# Shaping a minibinder for a bacterial Aha1-like domain

The target is a bacterial protein containing an Activator of Hsp90 ATPase homologue 1/2-like C-terminal domain. Its binding site spans strands, loops and a helix, mixing nonpolar and charged side chains.

Target sequence: MDRITVKTSVQADINTVWNYWTKPEHITNWNFATDEWCCPRAENNLQPNKKFSWRMEAKDGSMGFDFEGTYDKIVEKELISYKMSDGRKVDIEFTQNGNEIQVSETFDAEGKNTDEQQRAGWQAILENFKKYVESE

Starting binder, 67 residues: MSKQLKKALKIADEFFEGKEIENAKDFKNFLVIYFKEGKLKELREKFLFVPGSDIFNDLMDKVEEVL

A model of the two together, with the target as the first chain:
């Protein structure tokens, strides 16, 4: 399985980064790639073998779906691992680097879109997370 | 409802195998709307580069074969 990694560095402490990544009230503010989309609802039972469901909607009402997955492993403030509904794995790592937290996502590639297309979409959401956290 | 569209909706039901019931409902609803408006290509384009929507790419391949 081909794997793709995206990452960003967030100027905030680990407690803030972790809280903003994992709490539904924050997830709904950053979990979209472009301003044409939004995440109006998130459910996040952050425990091994428990599920999340993040509602993704185009703002003009032209499309919507639930992004769902099941958590495998959680190491508080260090690692989140989950599987998407199709079984593809995602690993999220949080690493202290000086005054910043590096957030790194590594996911199994799907076979339809190019690696670069997939990377661009996942990176865009990650940059939106960075912007949201740092705007506080 | 056209015979082609009925076949495509059955493909969508079989694709999810009774799982992800809400996603199956969403997909079928949008498929009907976009197909009736002659905009099936635009439906495919909605899933491009949207992380988490990639399971619909395989489904779109299957429904496009019959539409």
């Amino acid at each position: 399985m081909d794997r793709i990694t995206v990452k960003t560095s967030v100027q905030a402490d680990i407690n803030t980064v972790w809280n903003y990544w994992t709490k539904p009230e924050h997830i709904t503010n950053w979990n979209f790639a472009t301003d044409e989309w939004c995440c109006p609802r998130a459910e996040n039972n952050l425990q091994p073998n428990k599920k999340f469901s993040w509602r993704m909607e185009a703002k003009d009402g032209s499309m919507g779906f639930d992004f769902e997955g099941t958590y495998d492993k959680i190491v508080e403030k260090e690692l989140i691992s989950y599987k998407m509904s199709d079984g593809r794995k995602v690993d999220i790592e949080f690493t202290q680097n000086g005054n910043e937290i590096q957030v790194s996502e590594t996911f199994d590639a799907e076979g339809k879109n190019t690696d670069e297309q997939q990377r661009a979409g996942w990176q865009a959401i990650l940059e939106n997370f960075k912007k949201y956290v740092e705007s506080e | 409802m056209s015979k082609q569209l009925k076949k495509a909706l059955k493909i969508a039901d079989e694709f999810f195998e009774g799982k992800e019931i809400e996603n199956a409902k969403d997909f079928k609803n949008f498929l009907v709307i976009y197909f009736k408006e002659g905009k099936l290509k635009e439906l495919r384009e909605k899933f491009l580069f949207v992380p988490g929507s990639d399971i619909f790419n395989d489904l779109m391949d299957k429904v496009e074969e019959v539409l």

None of these binders has been made or tested; all structures and outcomes are computed. Each variant edits the baseline, the best binder so far.

## The target's methionine loop and nearby strands

What do Phe30→Leu and Ile55→Asn do?

Prediction: The pair is expected to give a weaker binder. In the baseline, Phe30 in helix 2 rests on target Ser62 and Met63, and binder Ile55 lies against target Asp86. Both edits remove nonpolar surface, but the variant has no reliable placement to show the consequences.

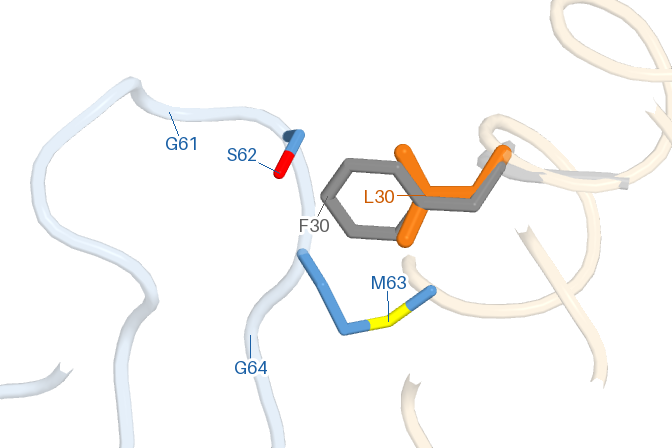
Phe30→Leu is overlaid on the baseline pose near target Ser62 and Met63, with the old side chain gray, the new orange and the target blue. In every panel, a dashed line is a polar contact in that particular model; the text counts only contacts that most of the models share.

How do Phe30→Ile and Leu43→His fare?

Prediction: The predicted effect is negative. Branched isoleucine replaces the ring beside target Met63, a residue that binder Leu43 only grazes. The new contacts are uncertain, and either edit could be responsible.

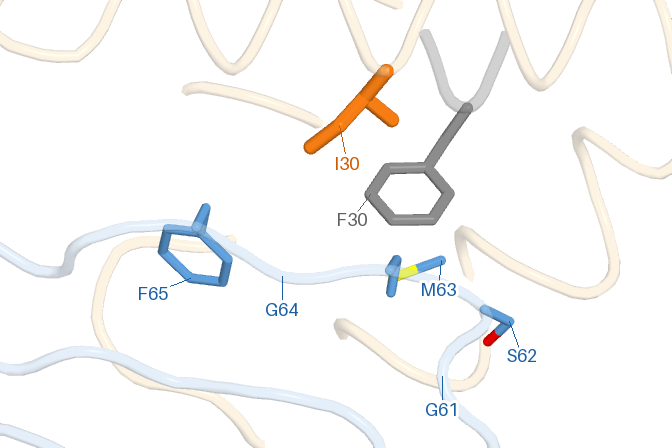
Phe30→Ile appears beside target Gly61 through Phe65.

What about Phe30→Pro with Arg44→Val?

Prediction: This variant is less likely to bind, by the model. Binder Arg44 hardly reaches target Lys112, so little direct contact is at stake there. Proline removes the ring and may distort helix 2, though no dependable structure confirms this.

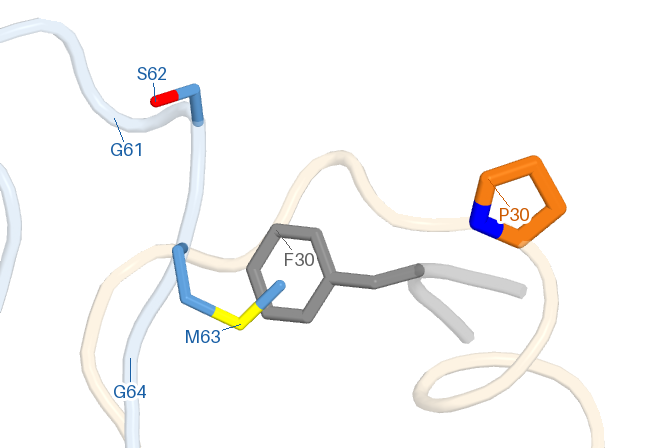
Phe30→Pro is overlaid on the baseline pose near target Ser62 and Met63.

## The target's aromatic patch and its polar edges

What follows from Phe56→Trp and Asp61→Gln?

Prediction: These helix 4 edits are predicted to be harmful together. Binder Phe56 contacts target Phe65, and binder Asp61 forms a salt bridge with target Lys112. Glutamine lacks the charge and tryptophan may crowd the patch, but the new arrangement is unresolved.

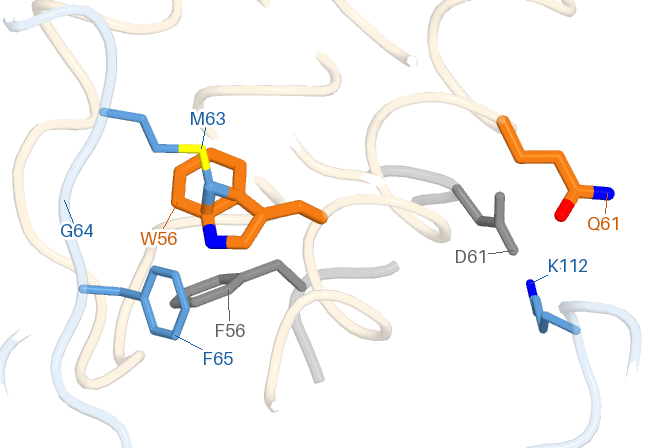
Phe56→Trp and Asp61→Gln appear with target Phe65 and Lys112.

How does the binder respond to Asn23→Thr and Asp61→Pro?

Prediction: A weaker binder is expected. Binder Asn23 originally hydrogen-bonds to the backbone of target Asp66; whether threonine can is unclear without a trustworthy pose. Proline removes the charge facing target Lys112 and may disrupt helix 4.

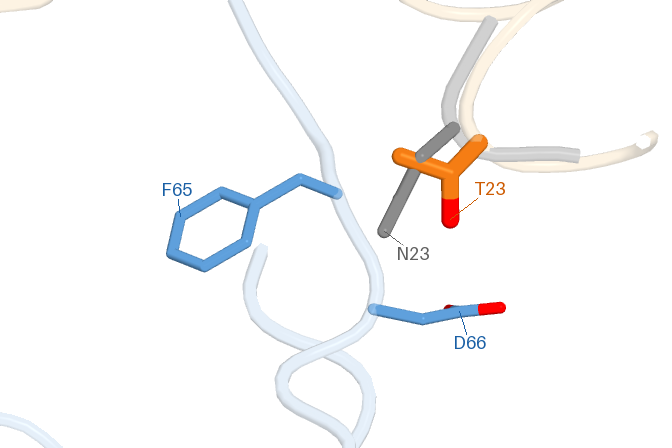
Asn23→Thr is overlaid on the baseline pose near target Phe65 and Asp66.

What happens with Asp26→Leu and Gly52→Ser?

Prediction: By the model, binding becomes less likely. Leucine cannot reproduce binder Asp26's salt bridge to target Arg55. Binder Gly52 skims target Phe65 and Phe67, and serine may strain its loop, although the variant's position is uncertain.

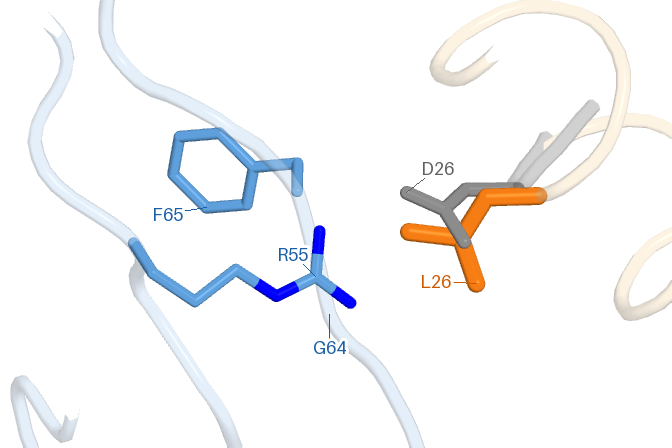
Asp26→Leu is overlaid on the baseline pose near target Arg55.

How do Asn23→Met and Pro51→Tyr compare with the baseline?

Prediction: Their predicted effect is negative. Binder Pro51 nestles against target Gly121, Trp122 and Ile125, where tyrosine may be too large. Methionine also lacks the amide of binder Asn23. No convincing complex emerges to test either explanation.

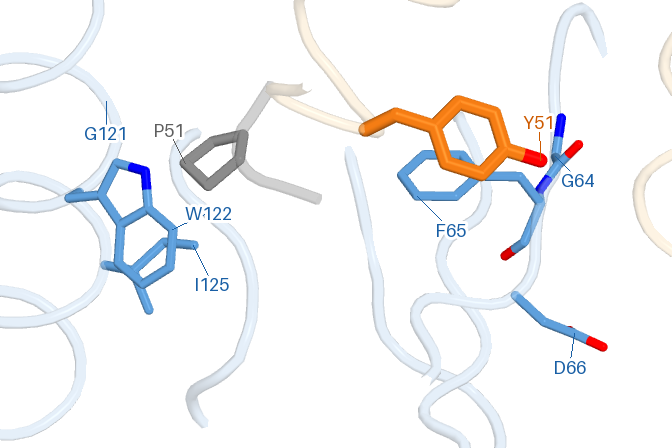
Pro51→Tyr is overlaid on the baseline pose near target Gly121, Trp122 and Ile125.

What comes of Phe30→Asn and Phe56→Leu?

Prediction: The combination is predicted to be harmful. The binder gives up rings that lie against target Met63 and Phe65. Reduced nonpolar coverage is a plausible cause, though the new contacts cannot be assigned.

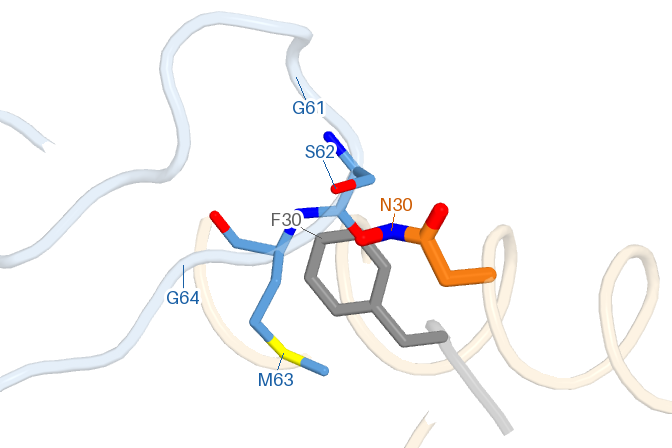
Phe30→Asn appears beside target Ser62 and Met63.

What do Asn23→Lys and Asp61→Glu change?

Prediction: The variant is expected to be a weaker binder. Lysine near target Asp66 and glutamate near target Lys112 both look complementary, yet the binder cannot be placed reliably. Side-chain length may matter as well as charge.

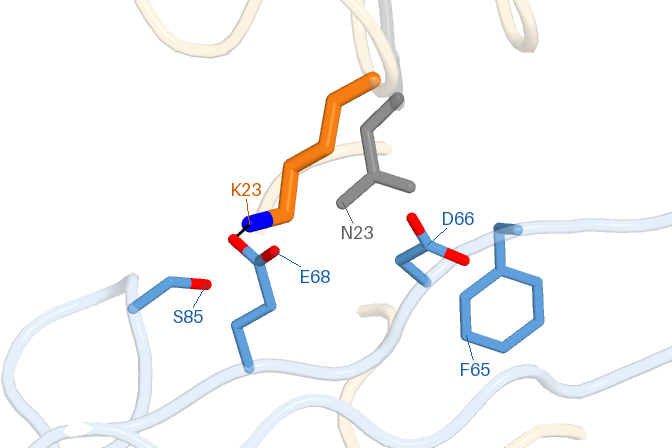
Asn23→Lys appears with target Asp66 and Glu68.

What about Asp26→Glu with Asp61→Ala?

Prediction: Binding is less likely, by the model. Glutamate keeps the charge facing target Arg55 but lengthens its reach, while alanine cannot form a salt bridge with target Lys112. The pose is doubtful, and the two effects cannot be separated.

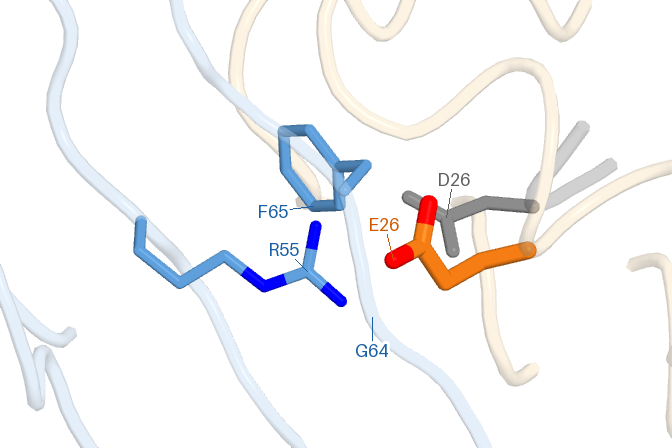
Asp26→Glu is overlaid on the baseline pose near target Arg55.

## The binder's loop and the start of helix 4

How do Leu48→Ala and Phe49→Gly fare?

Prediction: The pair is predicted to be helpful and enters the baseline. Binder Leu48 only brushes target Asn113, while binder Phe49 leans on target Gln117. Their replacements touch both lightly, glycine also grazes target Gly121, and binder Ile55 loses contact with target Asp86. These contacts do not explain the gain; smaller residues may let the loop settle more easily.

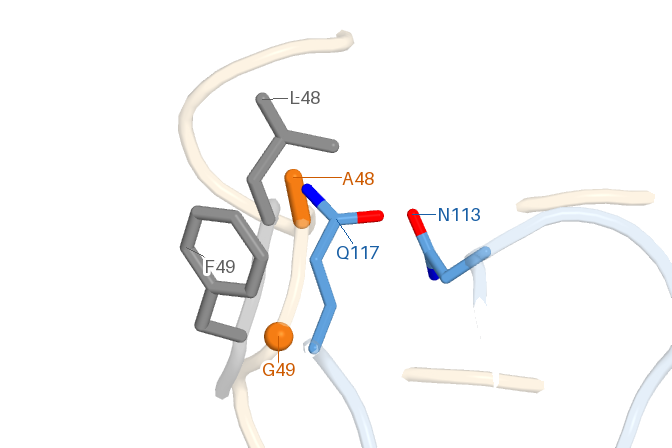
Leu48→Ala and Phe49→Gly appear with target Asn113 and Gln117.

What follows from Val50→Leu and Asp54→Trp?

Prediction: The pair is predicted to be harmful. Leucine keeps valine's contacts with target Trp37 and Phe65. Tryptophan spreads across target Met84, Ser85, Asp86, Arg88 and Glu110 but forfeits aspartate's salt bridge to that arginine. Covering charged groups with a bulky ring may cost more than it returns.

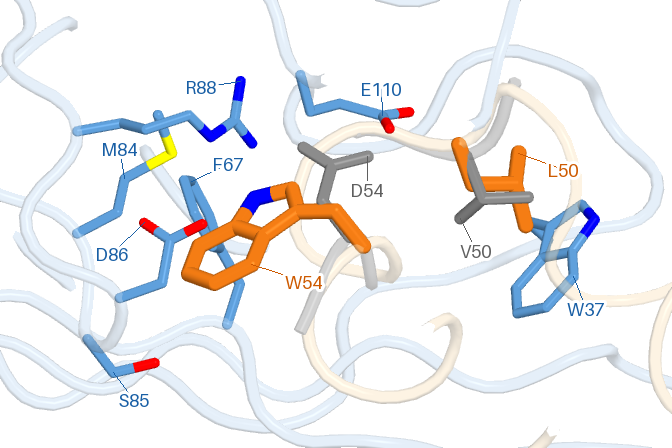
Val50→Leu and Asp54→Trp appear with target Trp37, Asp86, Arg88 and Glu110.

What happens with Phe30→Leu and Asp54→Lys?

Prediction: A much weaker binder is expected. Leucine again replaces the ring at the target's methionine loop, and lysine puts a positive charge where aspartate pairs with target Arg88. Repulsion may contribute, but no credible pose shows it.

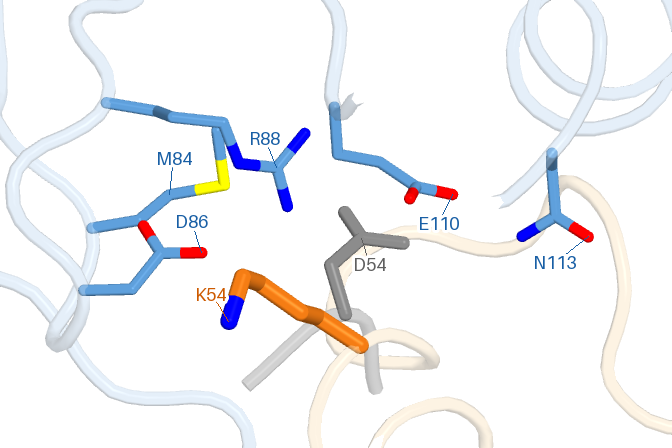
Asp54→Lys appears with target Asp86, Arg88 and Glu110.

How does the binder respond to Val50→Ile and Asp54→Ser?

Prediction: The predicted effect is positive, and both edits are carried forward. Isoleucine retains valine's branching and its contacts with target Trp37 and Phe65. Serine trades the salt bridge for hydrogen bonds to target Asp86 and Arg88, and removes a negative charge close to target Glu110. A small neutral residue may suit these mixed charges, though either edit could supply the gain.

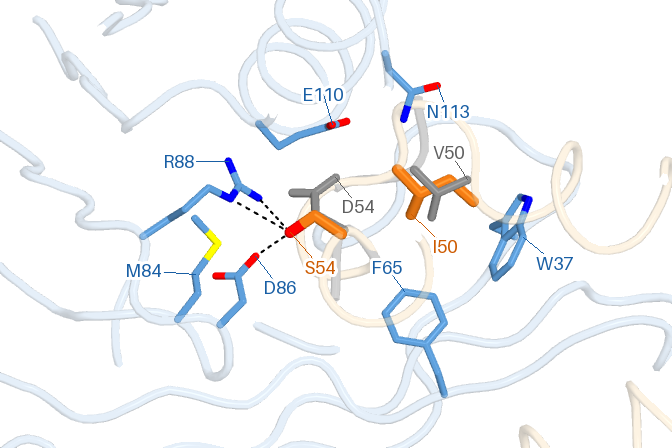
Val50→Ile and Asp54→Ser appear with target Trp37, Phe65, Asp86 and Arg88.

What do Pro51→Ile and Ser54→Asp do?

Prediction: This variant is far less likely to bind, by the model. It loses the rigid proline against target Trp122 and Ile125 and restores an acid near target Glu110. Its contacts are unknown, so an altered loop and renewed repulsion are only possible explanations.

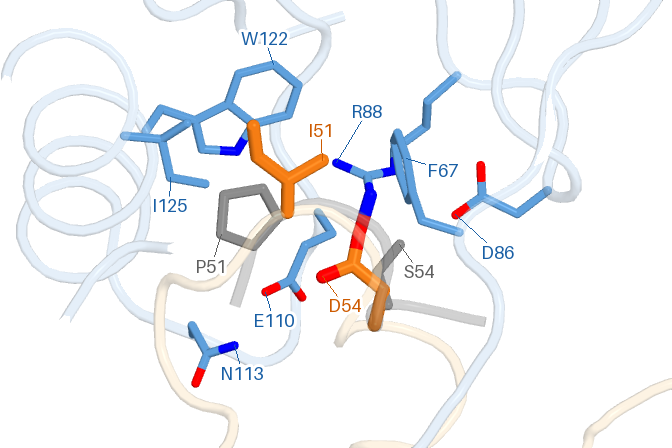
Pro51→Ile and Ser54→Asp appear with target Arg88, Glu110, Trp122 and Ile125.

## The binder's second and third helices

What comes of Phe30→Met and Phe47→Leu?

Prediction: The variant is expected to be a stronger binder and becomes the baseline. Both new side chains still contact target Met63, although position 30 lets go of target Ser62 and Gly64. Binder Ile33 now meets target Ser62, binder Tyr34 gains a hydrogen bond to that serine, and binder Asp26 reaches target Phe65. Binder Glu20 no longer sits near the like-charged target Glu68, and binder Asn23 loses its contacts with target Asp66. The slimmer pair may let the helices reseat.

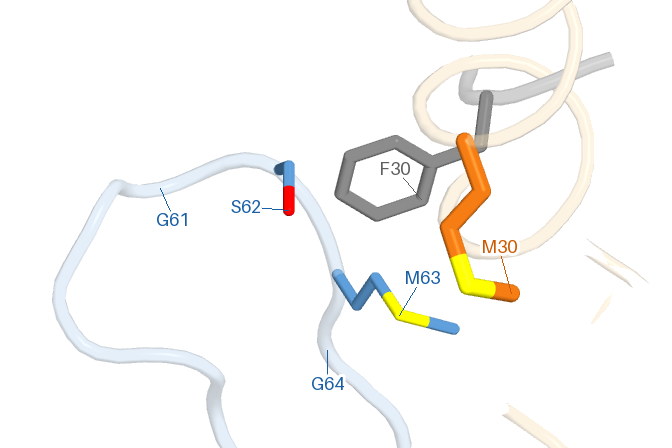
Phe30→Met appears beside target Ser62, Met63 and Gly64.

How do Glu22→Lys and Ile33→Val fare?

Prediction: Their predicted effect is negative. Unlike binder Glu22, which has no steady partner, lysine forms salt bridges with target Asp66 and Glu68. Binder Ala48 also gains contact with target Asn113, but valine scarcely reaches target Ser62, where isoleucine rests. The lost packing may outweigh the salt bridges, which must compete with water.

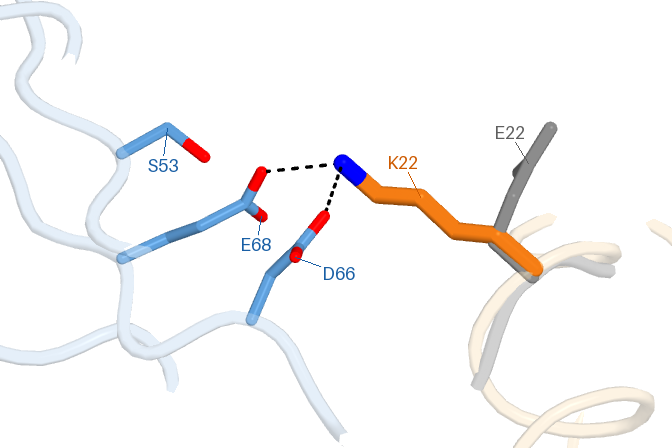
Glu22→Lys appears with target Ser53, Asp66 and Glu68.

## The whole interface

The best design carries Phe30→Met, Phe47→Leu, Leu48→Ala, Phe49→Gly, Val50→Ile and Asp54→Ser. It is expected to be a much stronger binder than the start, and its interface is modelled with confidence.

Final sequence: MSKQLKKALKIADEFFEGKEIENAKDFKNMLVIYFKEGKLKELREKLAGIPGSSIFNDLMDKVEEVL

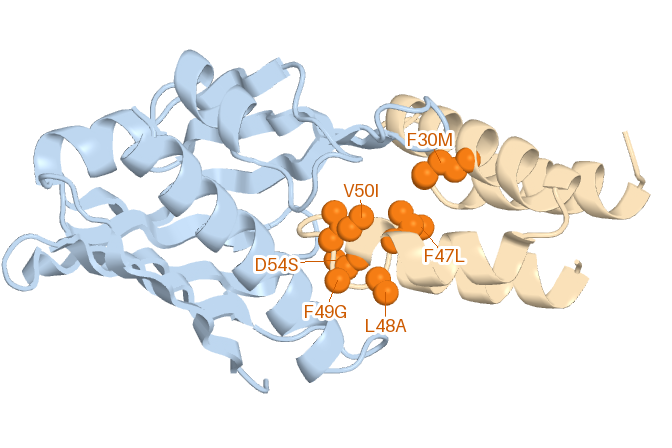
The final complex shows the target in pale blue and the binder in pale orange, with side chains that differ from the start as orange spheres.

The predictions favor a nonpolar center of well-fitted side chains. Binder Ile50 meets target Trp37 and Phe65, binder Phe56 shares that phenylalanine, and binder Pro51 fits among target Phe67, Gly121, Trp122 and Ile125. At the target's Ser62 and Met63, they favor flexible Met30 paired with Leu47 on the binder, supported by its Ile33 and Tyr34. Binder positions 48 and 49 do better when both are small.

Around the edges, the favored design keeps acidic Asp26 and Asp61, facing target Arg55 and Lys112 respectively. Its small, neutral Ser54 hydrogen-bonds to target Asp86 and Arg88, and its Asn57 to target Glu110.

The predictions discourage prolines within the binder's helices, replacing its Pro51 or either salt-bridging aspartate, and bulk or positive charge at its position 54. Added contacts alone do not ensure a predicted gain. Because every variant combines two edits, these preferences are firmer for the pairs than for any single residue.